Shaping an antibody against a LytR/AlgR family regulator

A tyrosine projects from a strand of this target, offering a binder both an aromatic ring to lean on and a hydroxyl for hydrogen bonding. The protein is a LytR/AlgR family response regulator transcription factor from an unclassified Zunongwangia, and the binder is an antibody Fv.

The target sequence: MKLDDILYAESIKNYVVIHTEKEQLVTYNTLKKIQQSLPEENFIKIHKSYIVALNKIEKTDNFEVWINRKDLPLGDTYRTEFFKKINAKKL

The starting antibody: VH: QVQLVQSGSELKKPGASVRISCKASGYDDDDYGVNWVRQAPGQGLEWMGWILDLLNMETYAQAFTGRFVFSLDTSVNTAYLQINSLEAGDTAVYYCARTELEEEKLDEYWGQGTLVTVSS VL: QSALTQPPSASGSPGQSVTISCTGTSSDILFGKYISWYQQHPGSAPKLIIYEVSKRPSGVPDRFSGSKSGNTASLTVSGLQAEDEADYYCSSQFSIQKVVFGGGTKLTVL

Predicted complex (target, then binder):
């Protein structure tokens, strides 16, 4: 598996599911450990249960982030840093 | 603490079926998956696959996509491995195993193994 | 399909250190820190002794240590004792859906 294949990571109980363009990989992990393994310039936590690849985002509003035709929640406490990072990348 | 207790050894003829049980006892959390591992006599460990009720997922290693069927009965905390159309090459010890991650510490529990002997 | 290569045997005298290697053929470097080691005595189930390259589960003595350099993981058993005579397997376990075991190393204590 390569970093460029990763769309988003999802925390479900004691698992983190890595969603890629080809498959879903289940790991015994915490979202914190997965976040520490991912480059900060390419990935951002958007919710207590979700980390997304910035270059895979299709669109977003104040409440959701769309990747691969799925809407993922943008949590209240993550919103400010998320848009700060998105806007920095656009410039 | 979880203990995995497997059903007893089996002696079978080619063409028969066998069903191995793996019961979790003690405090149990059904959020954890069950791995199945085969070890033929004098051979190494061979991962067969995995099943998890929480995510409604099961995965078989390539060599085990056919005659091997995993199932769960969560009402009695028991995982099953069924082997259909037994062949002599199925003679092995079959283990169930369960990996748990809590507070960033990993623990792993193994059943005692079930010997299946396939003989004429 | 990835394979993990181990030497078939290793040996040492009581009190010495022995290192067992585990070499992958995969180029997946992103999560290469999910290497585990198992000890198996005859007639018994395998026991996890190292996970995530170098971490020990509870109850495993610190004379068992793990490391990794490039595509090669190493298990070192220091202060070798008679009870360390067993088969040792490495395993790649980043995804619980894609577990691979090495072929095993029989460790003999002389």
């Amino acid at each position: 598996m390569k970093l460029d294949d990763i769309l988003y990571a999802e925390s479900i109980k004691n698992y983190v599911v890595i969603h890629t363009e080809k498959e879903q990989l289940v790991t015994y992990n915490t979202l914190k450990k997965i976040q520490q393994s991912l480059p900060e310039e390419n990935f951002i936590k958007i919710h207590k249960s979700y980390i997304v690849a910035l270059n895979k985002i299709e669109k977003t509003d104040n409440f959701e982030v769309w990747i691969n035709r799925k809407d993922l929640p943008l949590g209240d406490t993550y919103r400010t840093e998320f848009f700060k990072k998105i806007n920095a990348k656009k410039l | 603490q979880v203990q995995l207790v497997q059903s007893g050894s089996e002696l079978k003829k080619p063409g028969a079926s066998v069903r191995i049980s793996c019961k979790a006892s003690g405090y149990d959390d059904d959020d954890y998956g069950v791995n199945w591992v085969r070890q033929a006599p004098g051979q190494g460990l061979e991962w067969m696959g995995w099943i998890l009720d929480l995510l409604n997922m099961e995965t078989y290693a390539q060599a085990f996509t056919g005659r091997f069927v995993f199932s769960l009965d969560t009402s009695v905390n028991t995982a099953y491995l069924q082997i259909n159309s037994l062949e002599a090459g199925d003679t092995a010890v079959y283990y169930c195993a369960r990996t748990e991650l809590e507070e960033e510490k990993l623990d792993e529990y193994w059943g005692q193994g079930t010997l299946v002997t396939v003989s004429s | 399909q990835s394979a993990l290569t181990q030497p078939p045997s290793a040996s040492g005298s009581p009190g010495q250190s022995v290192t067992i290697s585990c070499t992958g053929t995969s180029s997946d470097i992103l999560f290469g820190k999910y290497i585990s080691w198992y000890q198996q005595h005859p007639g018994s189930a395998p026991k996890l002794i190292i996970y995530e390259v170098s971490k020990r589960p509870s109850g495993v003595p610190d004379r068992f240590s793990g490391s990794k350099s490039g595509n090669t993981a190493s298990l070192t058993v220091s202060g070798l004792q008679a009870e360390d005579e067993a088969d040792y397997y490495c395993s790649s376990q980043f995804s619980i859906q894609k577990v691979v075991f090495g072929g095993g190393t029989k460790l003999t204590v002389l």

All structures and mutation effects here are inferred from computer predictions, not measured. H: and L: mark the antibody's heavy and light chains, numbered sequentially along each, while target residues, like that tyrosine, Y15, have no prefix. Each design is built on the best so far, called the reference.

Should H:L52W with H:L55H and H:T99Y be considered a gain-of-binding variant? No, it is predicted to lose binding. In the starting antibody, H:L52 rests against Y15, H:L55 against I12 and V26, and H:T99 against Y28. Three new rings may crowd this surface, but the variant has no reliable modelled pose to confirm that.

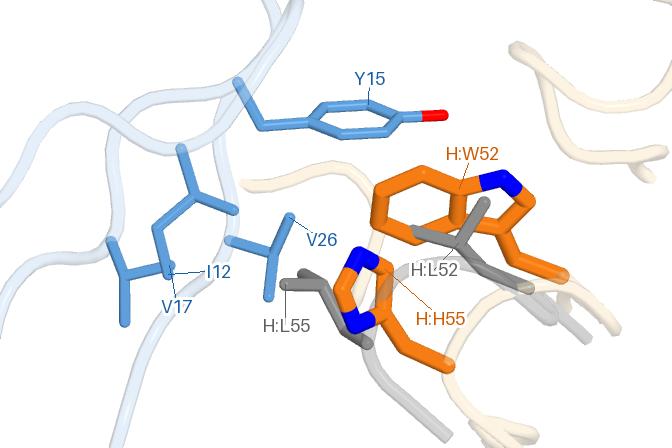
H:L52W and H:L55H beside I12, Y15, V17 and V26, with old side chains gray, new ones orange and target residues blue. Dashes in these pictures mark polar contacts in a single prediction; the text counts only contacts that most of the models share.

Can I order H:D31R, H:L54G and L:D28E together without worrying about losing binding? No, predicted binding drops sharply. H:D31 forms a salt bridge with K13, H:L54 covers I12, K13 and Y15, and L:D28 hydrogen bonds to the M1 backbone. Arginine would face a like charge and glycine would strip away packing, though with the new arrangement uncertain, no single mutation can be blamed.

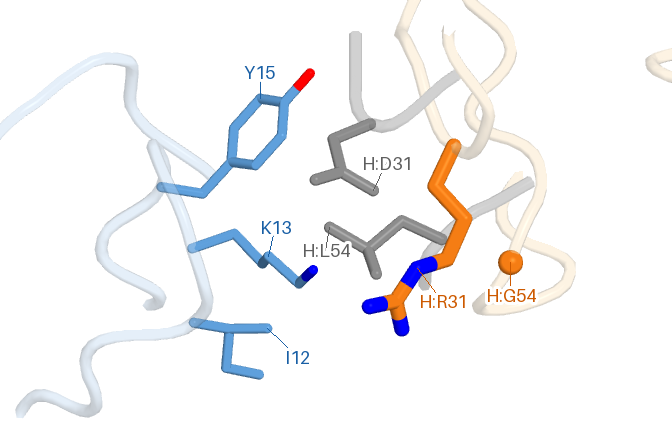
H:D31R and H:L54G overlaid on the earlier pose, near I12, K13 and Y15.

Does L:L30Y affect how the antibody binds? It seems to: modelled binding weakens greatly. This CDR-L1 leucine lies against M1. Tyrosine may be too bulky or polar for the spot, but the variant cannot be placed on the target with confidence.

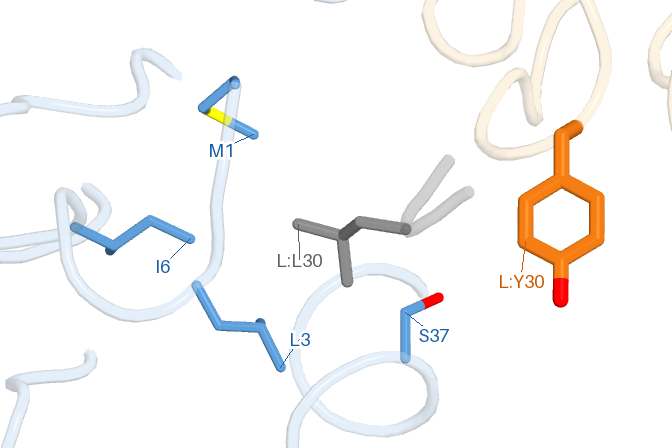
L:L30Y overlaid on the earlier pose, with M1, L3, I6 and S37.

Is the antibody a worse binder than the reference after L:I96K? Yes, it is predicted to bind far worse. L:I96, in CDR-L3, nestles among Y15, V26 and Y28 and pairs its backbone with that of V26. No dependable pose emerges with lysine, plausibly because burying a charge among these side chains is costly.

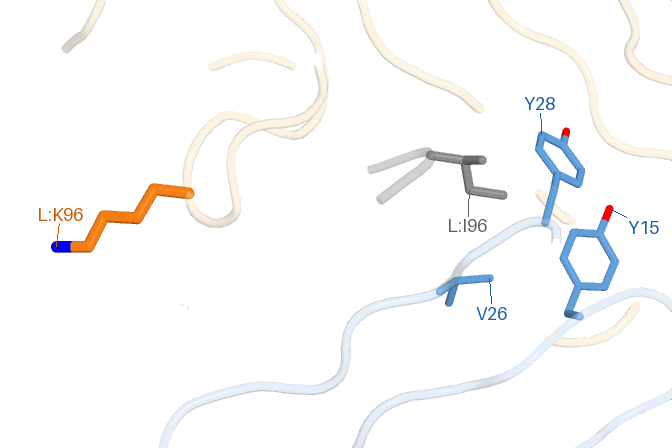
L:I96K overlaid on the earlier pose, among Y15, V26 and Y28.

Is binding worse or better with H:D31L, H:T99V and L:S95F? Better, by prediction, and this design becomes the reference. In CDR-L3, L:S95 touches L25 and hydrogen bonds to the V26 backbone. Phenylalanine gives up that bond but spans M1, I18 and L25, a hydrophobic patch suited to a ring. Its neighbour L:F94 leaves M1, meets I34 and gains a backbone hydrogen bond to T27, while L:L30 reaches S37 and L:D28 loses its bond to M1.

On the heavy chain, H:V99 keeps the Y28 contact, and H:L31 gives up the K13 salt bridge and a backbone bond to Y15. Extra hydrophobic burial may outweigh the lost polar contacts, though this design alone cannot divide the credit.

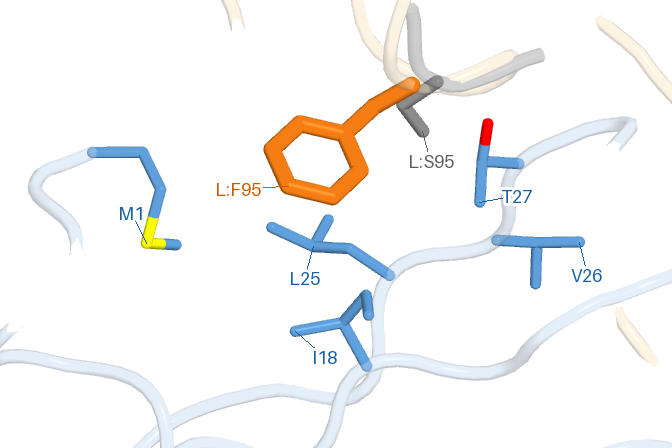
L:S95F with M1, I18, L25, V26 and T27.

Does L:F94Y count as a gain-of-binding variant? No, computed binding falls. Tyrosine keeps the backbone bond to T27 and the packing with T27 and I34, so its own contacts don't explain the loss. Nearby, L:L30 leaves S37 and L:Y34 stops leaning on N29, hinting that the added hydroxyl disturbs CDR-L1.

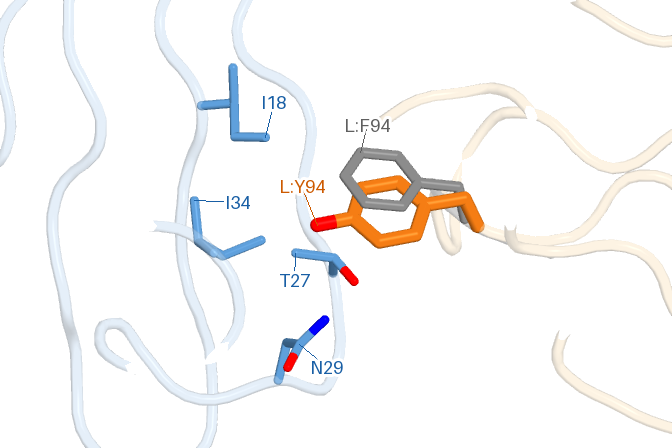
L:F94Y with I18, T27, N29 and I34.

Is L:F94G safe to order without losing binding? No, binding is expected to fall steeply. Glycine removes the ring lying against T27 and I34 and probably loosens CDR-L3 as well. It could still make the backbone bond in principle, yet no trustworthy complex appears.

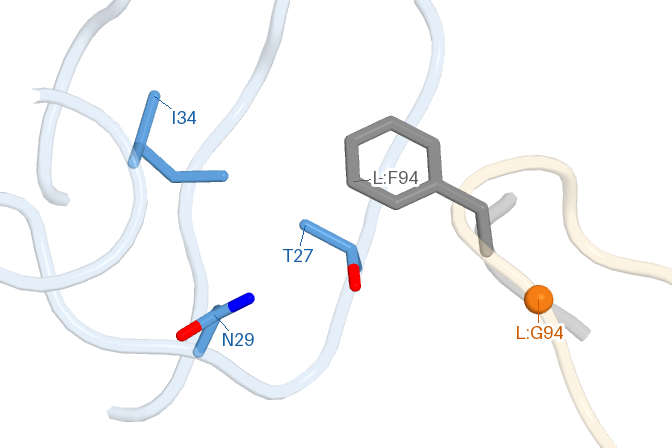
L:F94G with T27, N29 and I34.

Do H:L101E, L:L30N and L:F95Y change binding? Apparently so: predicted binding is much weaker. In the reference, H:L101 only grazes N14, Y28 and T30, L:L30 contacts the target's L3 and S37, and L:F95 covers its hydrophobic patch. All three become more polar, which may make them harder to bury, but the pose is too uncertain to tell.

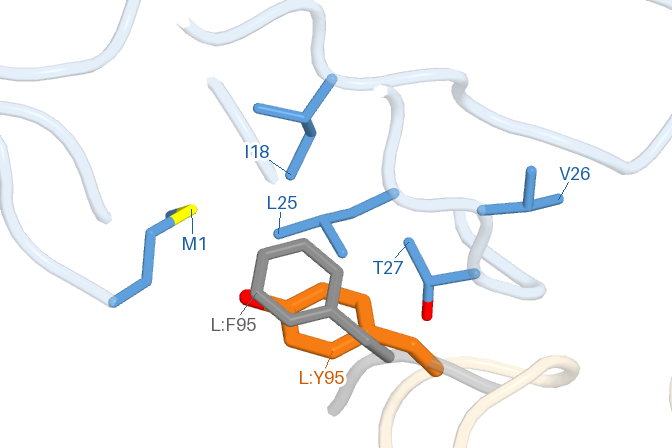
L:F95Y with M1, I18, L25, V26 and T27.

Does the antibody bind worse than the reference after H:L54Y, L:F94E and L:F95Y? Yes, it is modelled as a worse binder. H:Y54 touches I12 and K13 just as leucine does. L:E94 keeps the backbone bond to T27 but loses the packing with T27 and I34, and L:Y95 holds M1 and L25 but loses I18. H:L31 and L:D28 pick up contacts while L:L30 and L:F31 shed some. Thinner hydrophobic packing by CDR-L3 is a plausible cause.

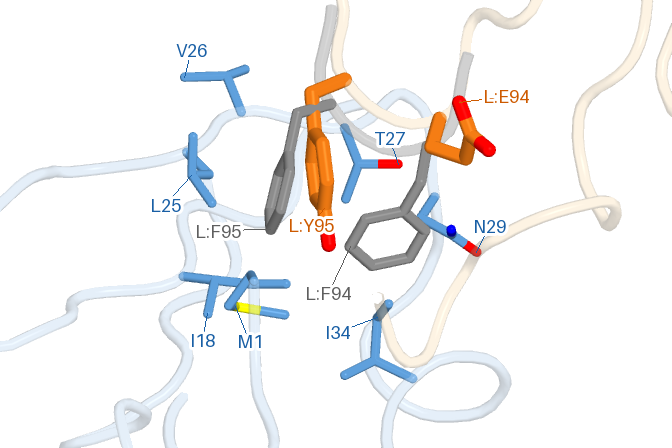
L:F95Y and L:F94E with target residues including M1, I18, L25, T27 and I34.

Is binding worse or better with H:Y32E? Neither; the prediction is about unchanged, and the reference stays. This CDR-H1 tyrosine merely brushes K13 and Y15, and glutamate finds no lasting partner. Although L:I96 slips off Y15, there seems little to lose at H:Y32 itself.

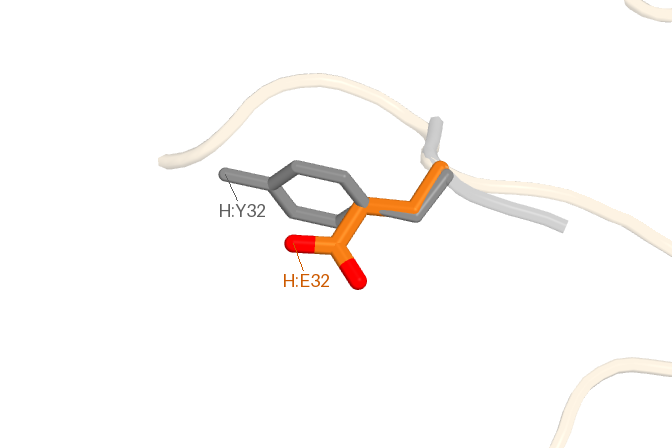
H:Y32E with the old binder overlaid on the new pose and no target residue close enough to draw.

Should H:W50A be called a gain-of-binding variant? No, its predicted effect is neutral, and it is not kept. The CDR-H2 tryptophan touches V26, whereas alanine makes no stable contact. The pose shifts, and neighbouring leucines lose contacts with I12, K13 and Y15. The contacts don't explain why this costs so little.

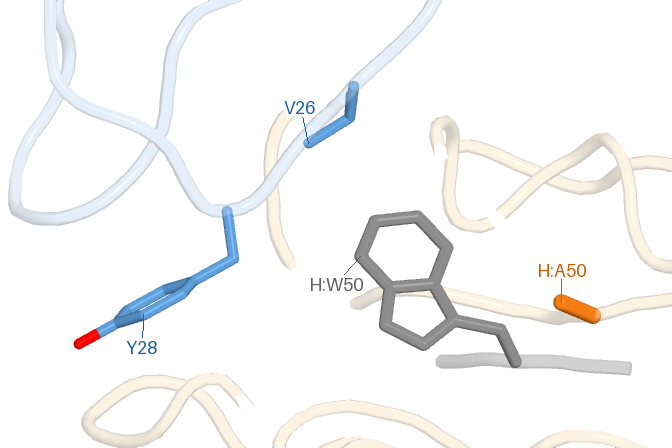
H:W50A with V26 and Y28.

Can I order H:G33M, L:I96F and L:Q97M and expect to keep binding? No, a large drop is predicted. H:G33 sits at the edge of Y15, L:I96 fits against Y15 and V26, and L:Q97 hydrogen bonds to the backbone of Q24 and V26. Added bulk and the loss of glutamine's amide could spoil this close fit along the strand, though no credible pose shows how.

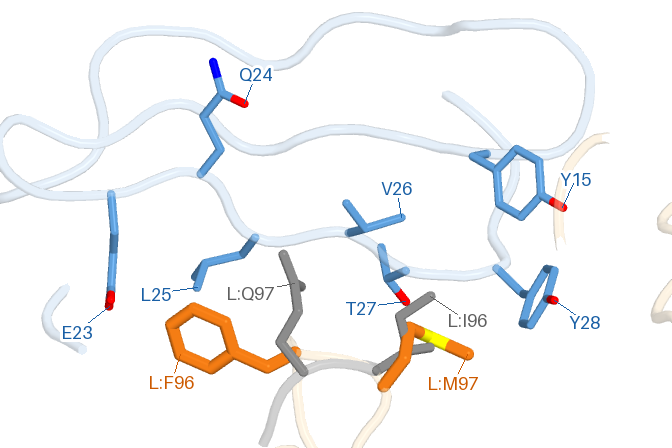
L:I96F and L:Q97M with Y15 and the stretch from E23 to Y28.

Does H:E104K make a difference to binding? It seems to: computed binding weakens dramatically. This CDR-H3 glutamate lies against K33 on a target helix. Lysine would put two positive charges together, so repulsion is a reasonable inference, although the variant's placement is unresolved.

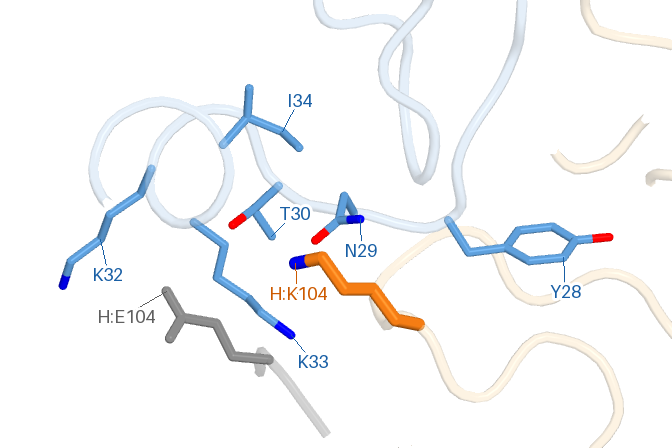
H:E104K overlaid on the earlier pose, near Y28, N29, T30, K32, K33 and I34.

Is the antibody a worse binder than the reference after H:L52D? No, it is predicted to bind better, and the mutation joins the reference. Leucine at this CDR-H2 position simply rests on Y15. Aspartate keeps that contact and adds a hydrogen bond. A carboxylate is a natural partner for a tyrosine hydroxyl, which probably explains the gain.

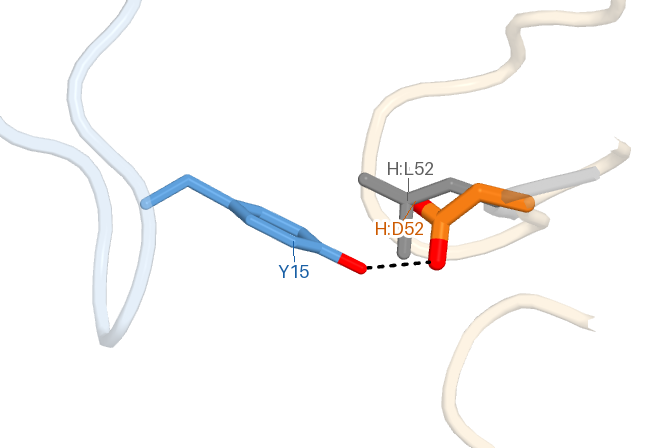
H:L52D beside Y15.

Is binding worse or better with H:G33L, H:L55G and L:F31G? Far worse, as modelled. H:L33 reaches Y28, which glycine does not, but the new glycines erase the contacts of H:L55 with I12, Y15 and V26 and of L:F31 with M1 and K2. H:L54 and L:I96 also leave Y15, and H:W50 leaves V26. Packing lost across both chains likely outweighs the addition.

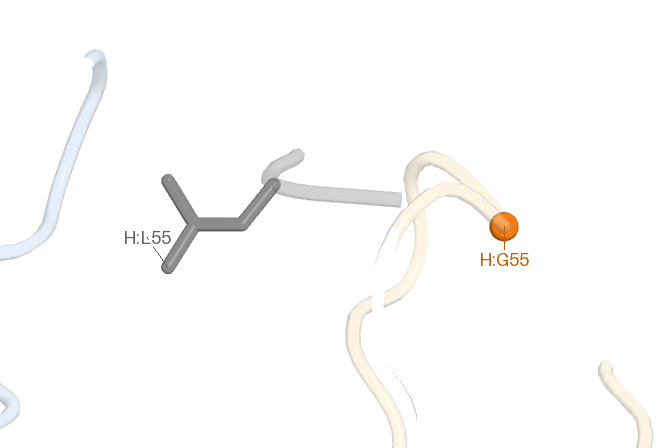
H:L55G with the old binder overlaid on the new pose and no target residue within drawing range.

Is L:D28S a gain-of-binding variant? No, predicted binding is about level, so the reference stands. By now the aspartate only skims the target's L3, and serine has no persistent contact, as fits a peripheral position. H:G33 gains a backbone hydrogen bond to Y15 without evident benefit.

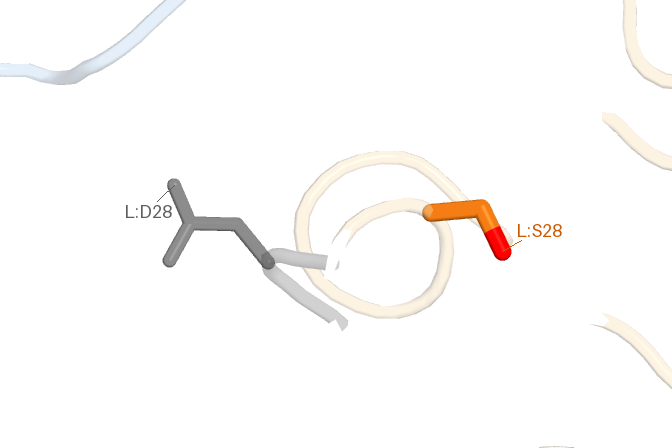
L:D28S with the old binder overlaid on the new pose and no target residue near enough to show.

Can I order L:F95S without worrying about binding? No, binding is expected to drop. Returning to serine restores the bond to the V26 backbone and keeps L25, but abandons M1 and I18. L:F94 also loses its bond to T27, and L:Q97 its contact with L25. This reversal isolates the phenylalanine and suggests that covering the patch is worth more than serine's hydrogen bond.

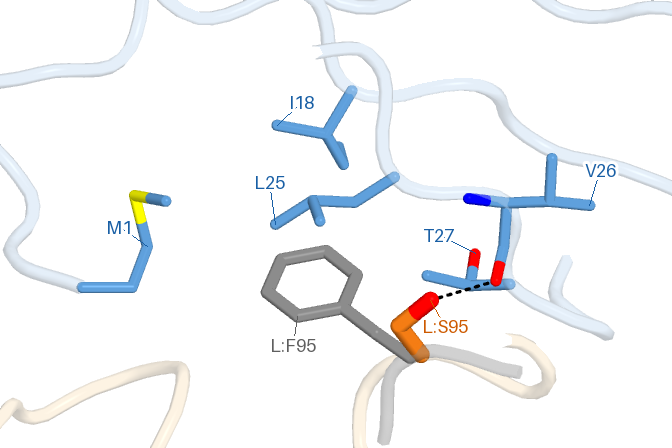
L:F95S with M1, I18, L25, V26 and T27.

Do H:Y32E, L:Y34K and L:K55E affect binding? They don't appear to in the prediction, and they are not carried forward. H:E32 replaces a glancing contact with hydrogen bonds to N14 and Y15 and packing against Y28. L:K34 bonds to the Y28 backbone in place of N29. L:K55E removes a positive charge near K33, but the salt bridge from L:E52 to K33 disappears too. Gains and losses may cancel.

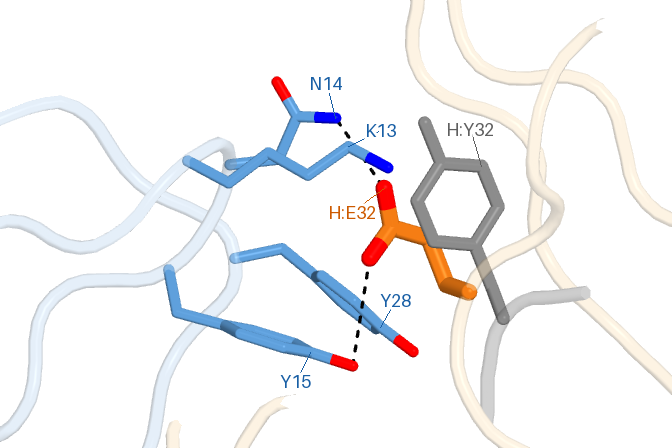
H:Y32E with K13, N14, Y15 and Y28.

The best design overall carries H:D31L, H:L52D, H:T99V and L:S95F. It is predicted to bind far better than the starting antibody, with moderate confidence in the modelled interface.

Its sequence: VH: QVQLVQSGSELKKPGASVRISCKASGYDDDLYGVNWVRQAPGQGLEWMGWIDDLLNMETYAQAFTGRFVFSLDTSVNTAYLQINSLEAGDTAVYYCARVELEEEKLDEYWGQGTLVTVSS VL: QSALTQPPSASGSPGQSVTISCTGTSSDILFGKYISWYQQHPGSAPKLIIYEVSKRPSGVPDRFSGSKSGNTASLTVSGLQAEDEADYYCSSQFFIQKVVFGGGTKLTVL

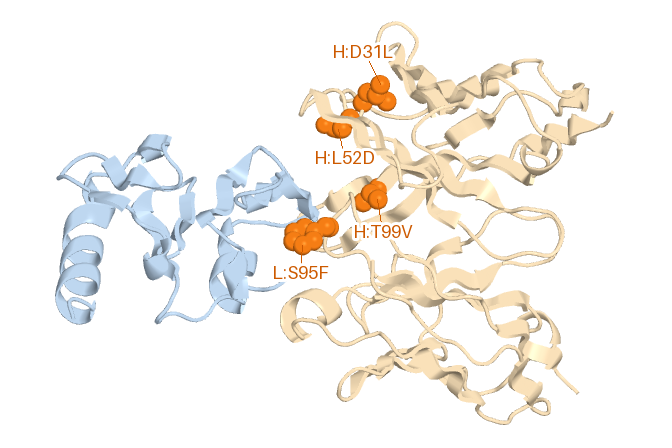
The final complex, with the target pale blue, the binder pale orange and side chains that differ from the start as orange spheres.

So what does this target want? The predictions favor a largely hydrophobic CDR-L3 laid along the strand from Q24 to Y28. That means phenylalanine at L:94 against T27 and I34, phenylalanine at L:95 over M1, I18 and L25, and isoleucine at L:96 among Y15, V26 and Y28, with L:Q97 hydrogen bonding to the strand's backbone. In CDR-L1, they prefer leucine to tyrosine at L:30.

On the heavy chain, they favor aspartate at H:52 as a partner for Y15 and glutamate at H:104 near K33. The leucines at H:54 and H:55 look worth keeping, though they are changed only alongside other mutations. H:32, H:50 and L:28 tolerate the replacements tried. The predictions argue against charge at L:96, a positive residue facing K33, an added hydroxyl at L:94 and glycine in place of well-packed hydrophobic side chains.